# Shaping a minibinder against a Halanaerobium PEBP family protein

A phenylalanine on a strand, set among loops rich in proline, glycine and alanine, marks this site on the target, a PEBP family protein from Halanaerobium. Everything said here about binding comes from computed structures and predicted outcomes, with nothing measured.

Target sequence: MEEDLVIKSSFEDGGYIPEEYTADGKDISPPVIIENVLPEAETLAIIVDDPDAPGGAFTHWLIWNISADVKEILKNIEKKEKAKGLNGALQGKNDFNNLGYMGPAPPSGVHTYRFFIYALDAELNLKAGADKETLLNSMEGHVLQKAVLKGEYTR

Starting design, an 83-residue helical minibinder: SEEEEIRRIVREIRGLLEEIERRIERLDPESRRKARKEFEEFKRWLRENFGNGVEKGEGVEEIDLIDVRYILGILNKMLREVQ

A model of the two together, with the target as the first chain:
Amino acid sequence: MEEDLVIKSSFEDGGYIPEEYTADGKDISPPVIIENVLPEAETLAIIVDDPDAPGGAFTHWLIWNISADVKEILKNIEKKEKAKGLNGALQGKNDFNNLGYMGPAPPSGVHTYRFFIYALDAELNLKAGADKETLLNSMEGHVLQKAVLKGEYTR
Amino acid sequence: SEEEEIRRIVREIRGLLEEIERRIERLDPESRRKARKEFEEFKRWLRENFGNGVEKGEGVEEIDLIDVRYILGILNKMLREVQ
Repeated sequence: MEEDLVIKSSFEDGGYIPEEYTADGKDISPPVIIENVLPEAETLAIIVDDPDAPGGAFTHWLIWNISADVKEILKNIEKKEKAKGLNGALQGKNDFNNLGYMGPAPPSGVHTYRFFIYALDAELNLKAGADKETLLNSMEGHVLQKAVLKGEYTR
Repeated sequence: SEEEEIRRIVREIRGLLEEIERRIERLDPESRRKARKEFEEFKRWLRENFGNGVEKGEGVEEIDLIDVRYILGILNKMLREVQ
């Protein structure tokens, strides 16, 4: 039986994102658990965005070239070009124009944040600091699996 | 100080509002119409959530650093879209 790619964190799908992982708290990346990655996958990529932001989806995290062997990404990935502890993984610029993860900061209302994971059949030839559009273009044609975990937050 | 940083970012936000306005006017008619609608909706949202403080640089004492950084991020994204 073929099983779908699964992404989990410290909150349930559709659940509330703990304050620790938001601008109101420590503003650190949450832990990520990955299951059911196809054997053909070489790398993983994660994109976090807020589709409820005014002016369209607002990017909070870009990270790619995570080894497909990785089952768990620990919380608090450093806000640097290279993701320490994830050999080969690189981070892009979010829409705050910063490297790495920036947590939920909705100025009003309840926003839903999408934690996308992609299993890819290749390592991407993409330098750290890339934006979401560049990452998506680089992934085109390489996506084997895609999944999403949704979290909510309000300030 | 945090208040000094907030005032600096508000000045940057106001500059971006002016620049986006100028770029919208240079777009072709169809692109201008779409961009104008989006920009006016954003300015309305800004006023509804923060009053005149950010847009006019007045009464910014009630606006925190998190909010102004988020507004700045949205505007930088909009600026790229009207390029």

On the binder's helix 4, Tyr70 and Ile74 lie against that phenylalanine, target Phe58, while Lys77 and Arg80 reach target Asp95. Binder Asp64 and Asp67 pair with target Arg155. From helix 2, Phe42, Trp45 and Phe50 cover the target's Pro54 and Pro107. Each mutant is made from the running best, initially this design.

## Asn49Lys and Ile74Leu

Carrying Asn49Lys and Ile74Leu, the binder is predicted to be about as strong as the running best, and neither change is kept. Lys49, on helix 2, rests against target Ser108 where asparagine makes a hydrogen bond, and Leu74 takes over the packing on target Pro54 and Phe58. Binder Phe42, Phe50 and Ile66 lose some contact, at no evident net cost.

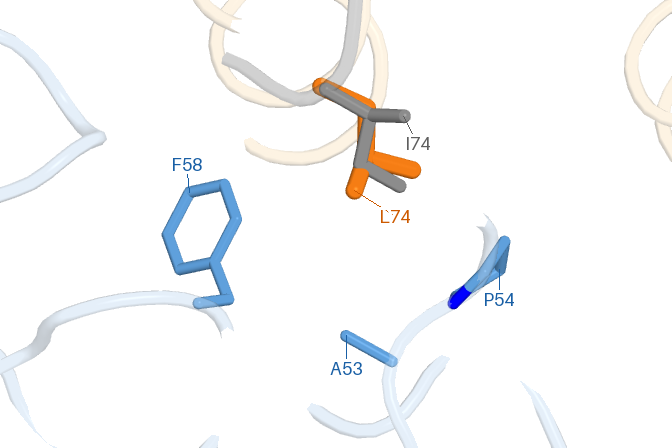
Ile74Leu, with the old side chain gray, the new one orange, and target Ala53, Pro54 and Phe58 blue. In every panel, a dashed line is a polar contact in that particular model; the description keeps to bonds found in a majority of the models.

## Arg80Gln and Glu81Gln

In the Arg80Gln and Glu81Gln mutant, modelled recognition of the target roughly equals that of the running best, which stays. Gln80 gives up the salt bridge to target Asp95, and Gln81 only grazes target Gly55. Binder Lys77 picks up the bridge, perhaps compensating, and shifts its hydrogen bond from the backbone of target Gly55 to Ala57.

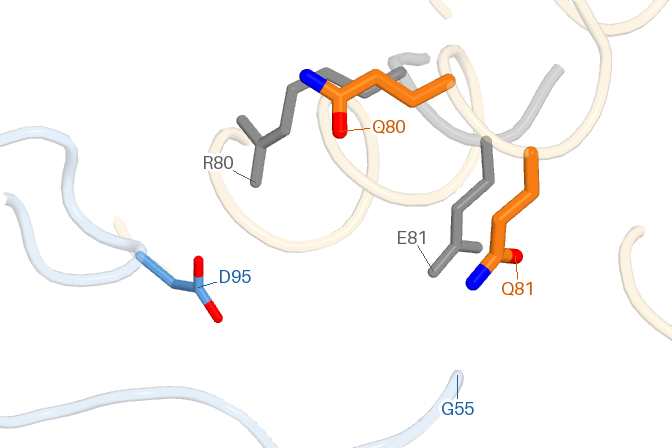
Arg80Gln and Glu81Gln beside target Gly55 and Asp95.

## Lys77Ser and Met78Ser

With Lys77Ser and Met78Ser, the binder is expected to attach far less firmly. Lys77 donates a hydrogen bond to the backbone of target Gly55 and lies against Asp95, whereas binder Met78 hardly reaches Gly55. The mutant cannot be placed reliably on the target. Serine is probably too short to stand in for lysine, though either change could contribute.

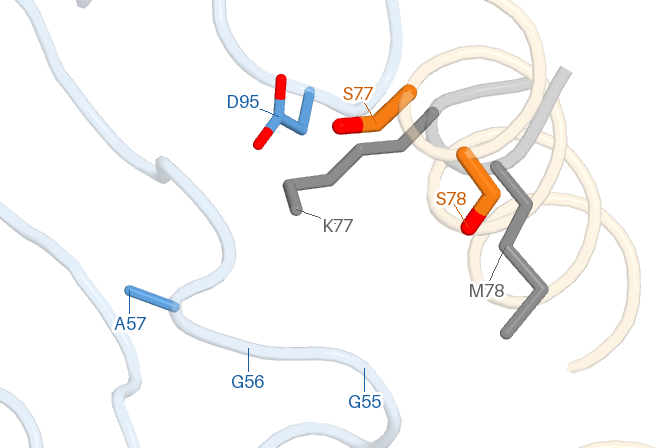
Lys77Ser and Met78Ser with target Gly55, Gly56, Ala57 and Asp95.

## Glu38Asp

Carrying Glu38Asp, the binder is computed to be much like the running best in strength, so glutamate stays. The shorter side chain on helix 2 loses its contact with target Gly55, which suggests that this contact is worth little.

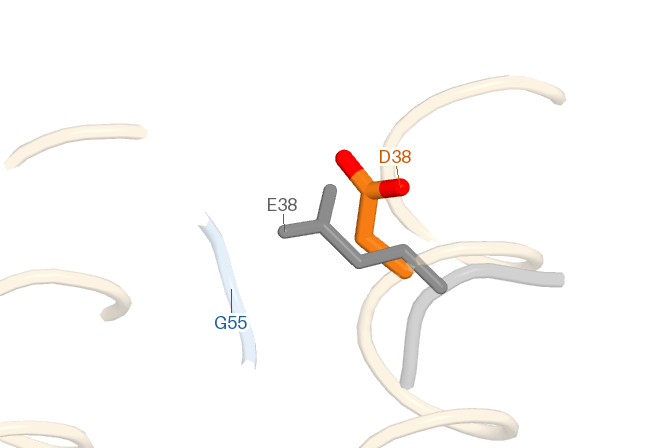
Glu38Asp near target Gly55.

## Phe42Met and Asn49Trp

In the Phe42Met and Asn49Trp mutant, predicted recognition is poorer than in the running best. Met42 still lies on target Pro54, and Trp49 keeps the hydrogen bond to target Ser108 while adding packing there. Binder Lys77 even gains contact with target Phe58, so the contacts do not explain the decline.

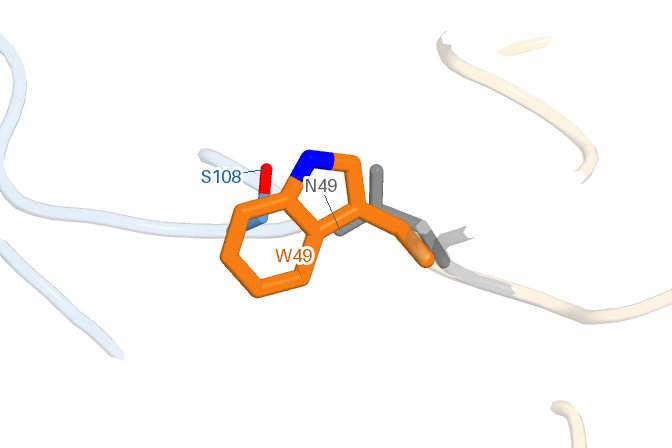
Asn49Trp beside target Ser108.

## Ile74Met and Lys77Ser

With Ile74Met and Lys77Ser, the binder is predicted to hold the target much less firmly, and no dependable complex emerges. A flexible chain replaces the branched one on target Pro54 and Phe58, and the amine that reaches target Gly55 is gone. Lys77Ser is now common to two large losses, which makes it suspect without isolating it.

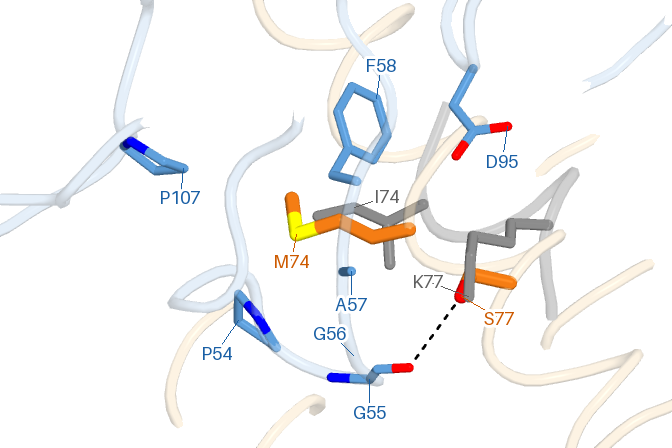
Ile74Met and Lys77Ser with target Pro54 through Phe58, Asp95 and Pro107.

## Tyr70Phe

Carrying Tyr70Phe, the design is predicted to be a stronger binder, and it becomes the running best. Tyrosine sits among target Phe58, Phe96 and Pro107, with a hydrogen bond to target Asp50. Phenylalanine forfeits that bond, keeps the packing and also meets target Ala53 and Pro54. Burying a hydroxyl means stripping away its water, and in this largely nonpolar pocket the bond may not repay that cost.

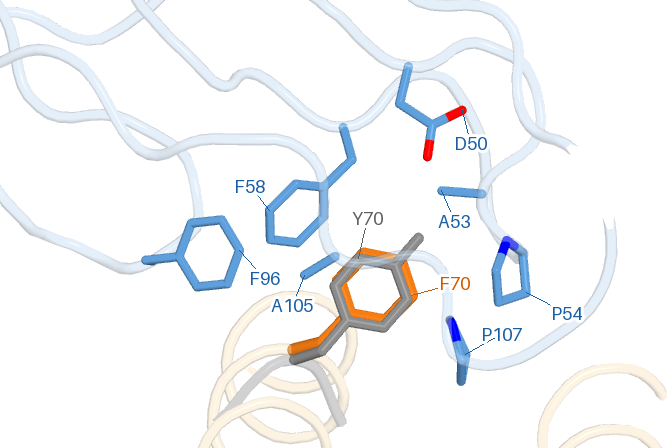
Tyr70Phe among target Asp50, Ala53, Pro54, Phe58, Phe96 and Pro107.

## Gly73His

In the Gly73His mutant, computed recognition is far poorer than in the running best, with no trustworthy bound arrangement. Gly73 on helix 4 just brushes target Phe58 and Asp95. Having no side chain probably lets the helix approach closely, and an imidazole ring would get in the way.

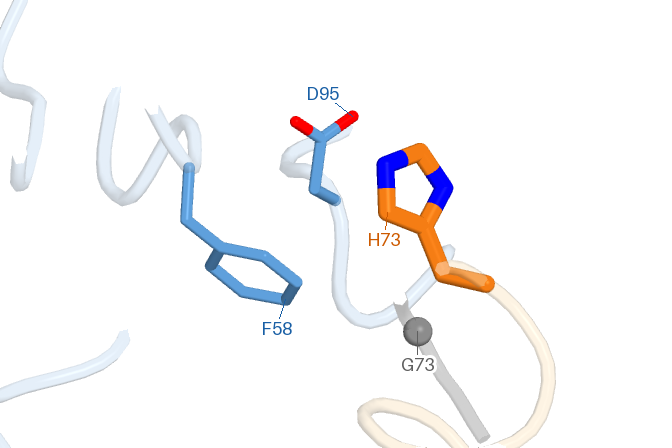
Gly73His facing target Phe58 and Asp95.

## Ile74Ala and Glu81Gln

With Ile74Ala and Glu81Gln, the binder is expected to attach less firmly. Alanine loses target Pro54 and scarcely reaches Phe58, and binder Phe50 comes away from target Pro107. Position 81 gives up only a glancing contact with target Gly55, so the missing hydrophobic bulk at 74 is the likelier cause.

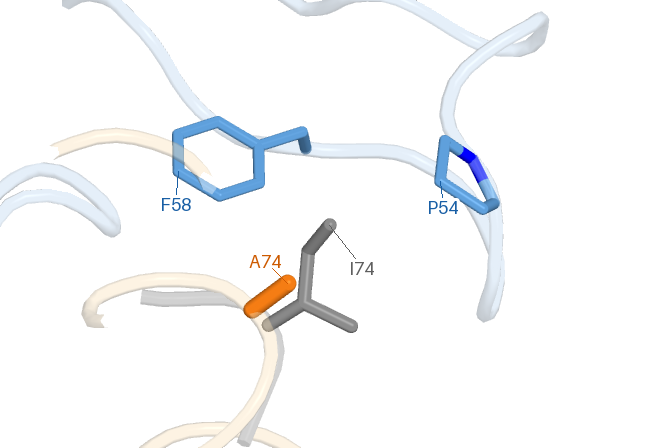
Ile74Ala with target Pro54 and Phe58.

## Lys77Arg and Glu81Leu

Carrying Lys77Arg and Glu81Leu, the binder is modelled as weaker than the running best, in which Lys77 only skims the target. Arginine hydrogen-bonds to the backbone of target Pro54, Gly56 and Ala57, lies on Phe58 and forms a salt bridge with Asp95. Binder Leu81 loses a faint touch on target Gly55. The richer contacts leave the loss unexplained, and neither change can be singled out.

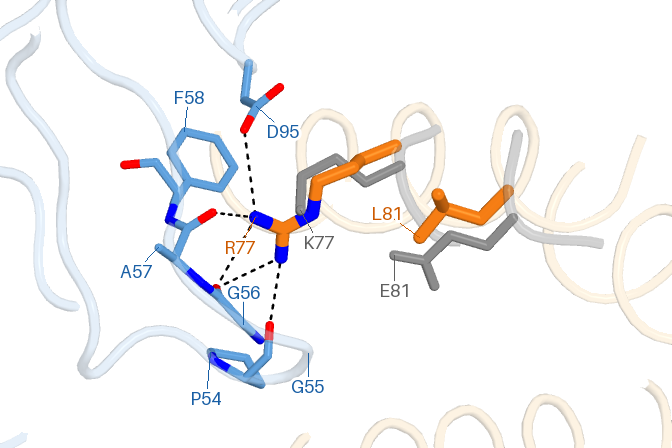
Lys77Arg and Glu81Leu alongside target Pro54 through Phe58 and Asp95.

## Glu38Phe and Phe70His

In the Glu38Phe and Phe70His mutant, predicted recognition falls far below that of the running best, and the binder's position becomes uncertain. Histidine puts a polar ring among target Phe58, Phe96 and Pro107, plausibly a poor match. A bulky Phe38, replacing the glutamate against target Gly55, may add to the damage.

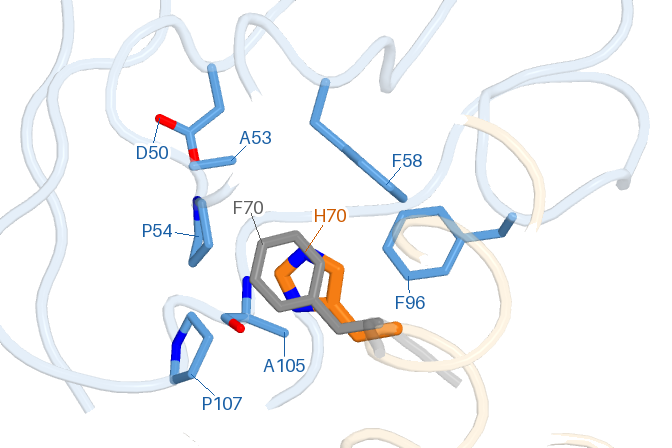
Phe70His among target Asp50, Ala53, Pro54, Phe58, Phe96 and Pro107.

## Phe70Trp and Ile74Phe

With Phe70Trp and Ile74Phe, the binder is computed to attach far less firmly and finds no convincing fit. Both original side chains already press on target Pro54 and Phe58, so enlarging them together probably overfills the space beneath helix 4.

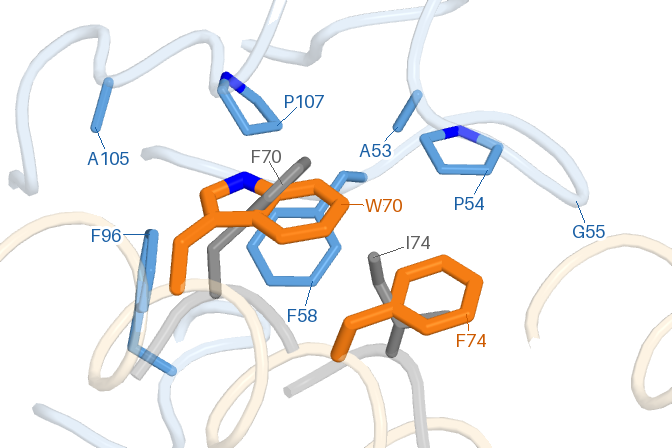
Phe70Trp and Ile74Phe with target residues including Pro54, Phe58, Phe96 and Pro107.

## Glu18Arg and Arg69Leu

Carrying Glu18Arg and Arg69Leu, the binder is predicted to be stronger, and both changes join Tyr70Phe in the running best. Arg69 on helix 4 merely grazes target Phe96, whereas leucine settles against the ring, although binder Ile66 loses its contact with target Arg155. The new hydrophobic packing is the natural explanation. Position 18 on helix 1 has no lasting target contact either way, but an indirect contribution remains possible.

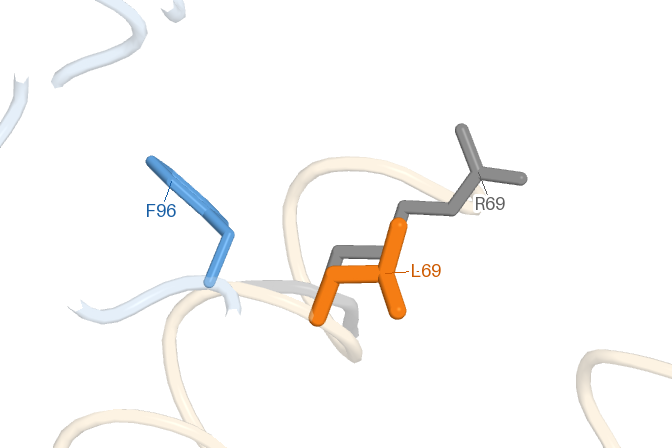
Arg69Leu beside target Phe96.

## Ile74Val and Lys77Gly

In the Ile74Val and Lys77Gly mutant, modelled recognition is poorer than in the running best. Valine preserves the packing on target Pro54 and Phe58. Glycine removes what Lys77 offers in this background, a hydrogen bond to the backbone of target Ala57 and a salt bridge with Asp95. That loss, along with glycine's tendency to loosen helices, could account for the result.

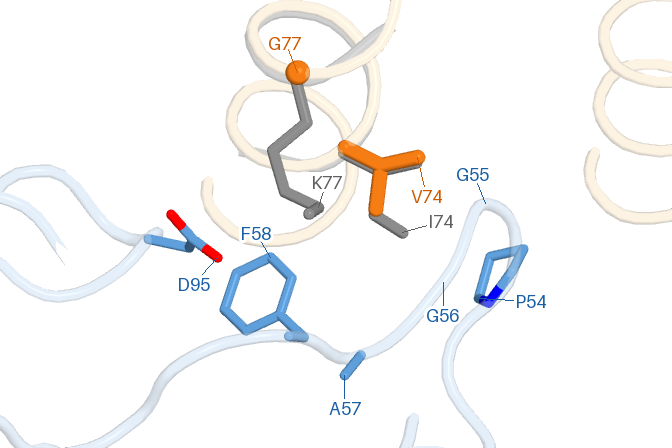
Ile74Val and Lys77Gly with target Pro54 through Phe58 and Asp95.

## Glu38Asp and Phe50Met

With Glu38Asp and Phe50Met, the binder is expected to attach much less firmly. Asp38 lets go of target Gly55, and Met50 of target Pro107. Since Glu38Asp alone is neutral in the starting design, suspicion falls on Phe50Met. Aromatic faces stack well against proline rings, an interaction that methionine cannot reproduce.

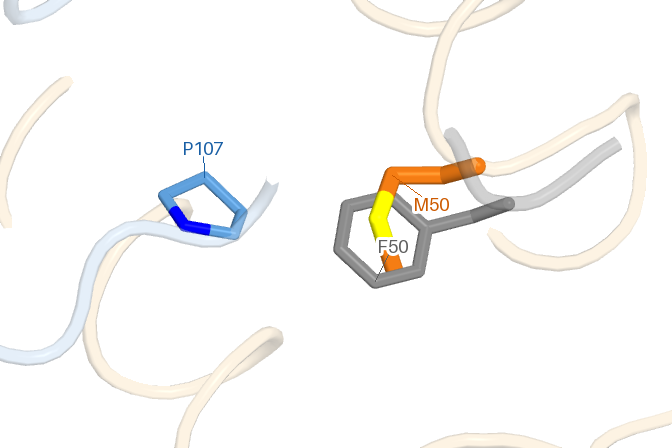
Phe50Met near target Pro107.

## Glu38Leu and Arg80Thr

Carrying Glu38Leu and Arg80Thr, the binder shows no real difference in predicted strength, and the running best stands. Leu38 loses contact with target Gly55, and Thr80 drops what is here only a light touch on target Asp95. Both positions again look peripheral.

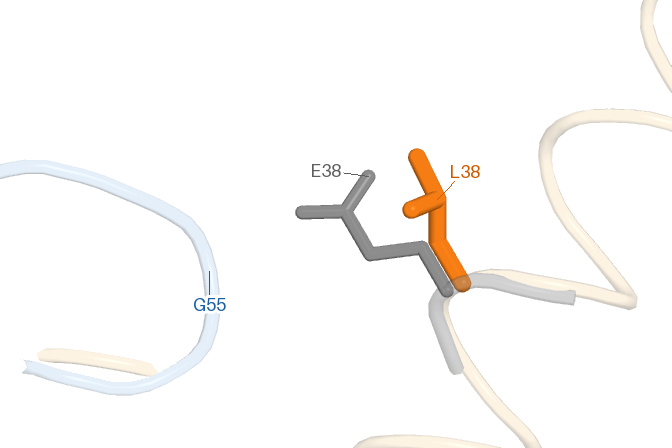
Glu38Leu near target Gly55.

## Phe42Val and Asp64Pro

In the Phe42Val and Asp64Pro mutant, computed recognition improves over the running best, and both changes are kept. Valine still rests on target Pro54, while Pro64 trades a salt bridge with target Arg155 for a marginal contact. Binder Asp67 gains packing on target Pro107, and Lys77 moves its hydrogen bond from target Ala57 to Gly55. Proline may stiffen the loop before helix 4, or valine may let the binder seat differently; their effects cannot be separated.

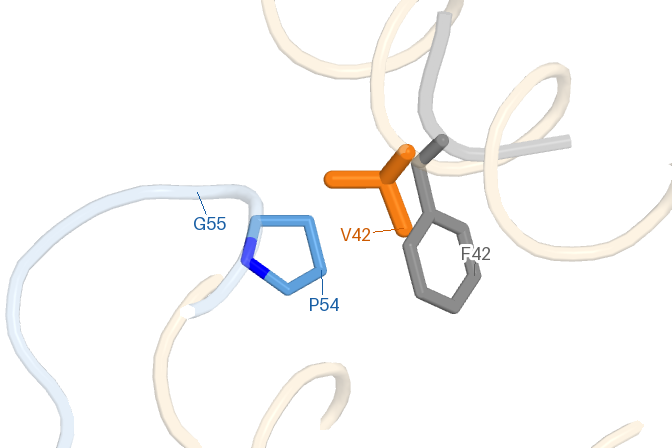
Phe42Val beside target Pro54 and Gly55.

## Gly73Arg

With Gly73Arg, the binder is predicted to attach far less firmly, and no reliable complex results. Arginine might seem a good partner for nearby target Asp95, but it fares like histidine. The gap over target Phe58 and Asp95 apparently has no room for a large side chain.

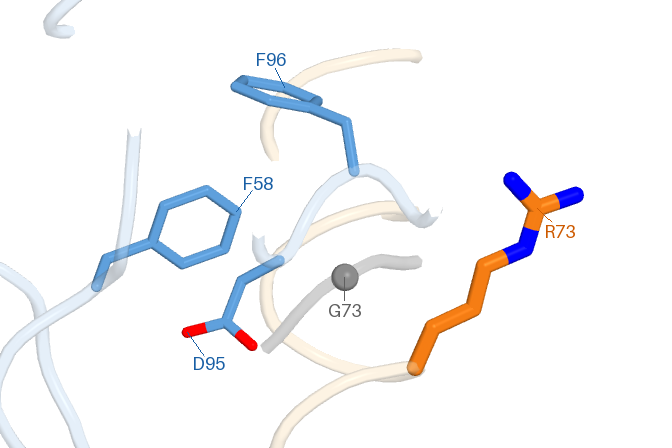
Gly73Arg laid onto the earlier design's pose, with target Phe58, Asp95 and Phe96.

## What this target wants from a binder

The best design overall carries Glu18Arg, Phe42Val, Asp64Pro, Arg69Leu and Tyr70Phe. It is predicted to bind far better than the start, with a confidently modelled interface.

Final sequence: SEEEEIRRIVREIRGLLREIERRIERLDPESRRKARKEFEEVKRWLRENFGNGVEKGEGVEEIPLIDVLFILGILNKMLREVQ

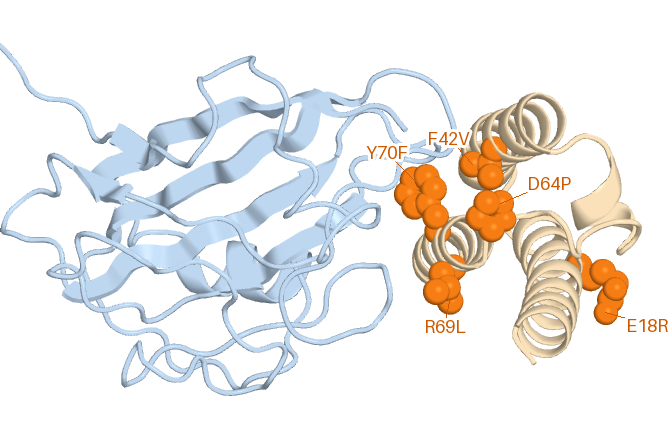
The final complex, with the target pale blue, the binder pale orange and side chains that differ from the start as orange spheres.

The predictions favor a close-fitting hydrophobic face on helix 4. Binder Phe70 sits among target Ala53, Phe58, Phe96 and Pro107, and is the only improvement shown by a lone change. Around it, binder Ile66 and Leu69 cover target Phe96, and a medium aliphatic residue at 74, isoleucine or perhaps leucine, covers target Pro54 and Phe58. On helix 2, they favor keeping aromatic Phe50 against target Pro107, beside the untested Trp45, while valine suffices at 42.

At the polar rim, lysine is favored at 77, within reach of target Asp95 and the backbone around Gly55, though every replacement comes paired with another change. The best design also retains Asn49 against target Ser108 and Asp67 against target Arg155. Binder position 64 accepts proline in place of an acid, and 38 and 80 appear fairly tolerant. The predictions argue against bulk at 73, a polar ring at 70, enlarging 70 and 74 together, and cutting 74 or 77 down to a very small residue.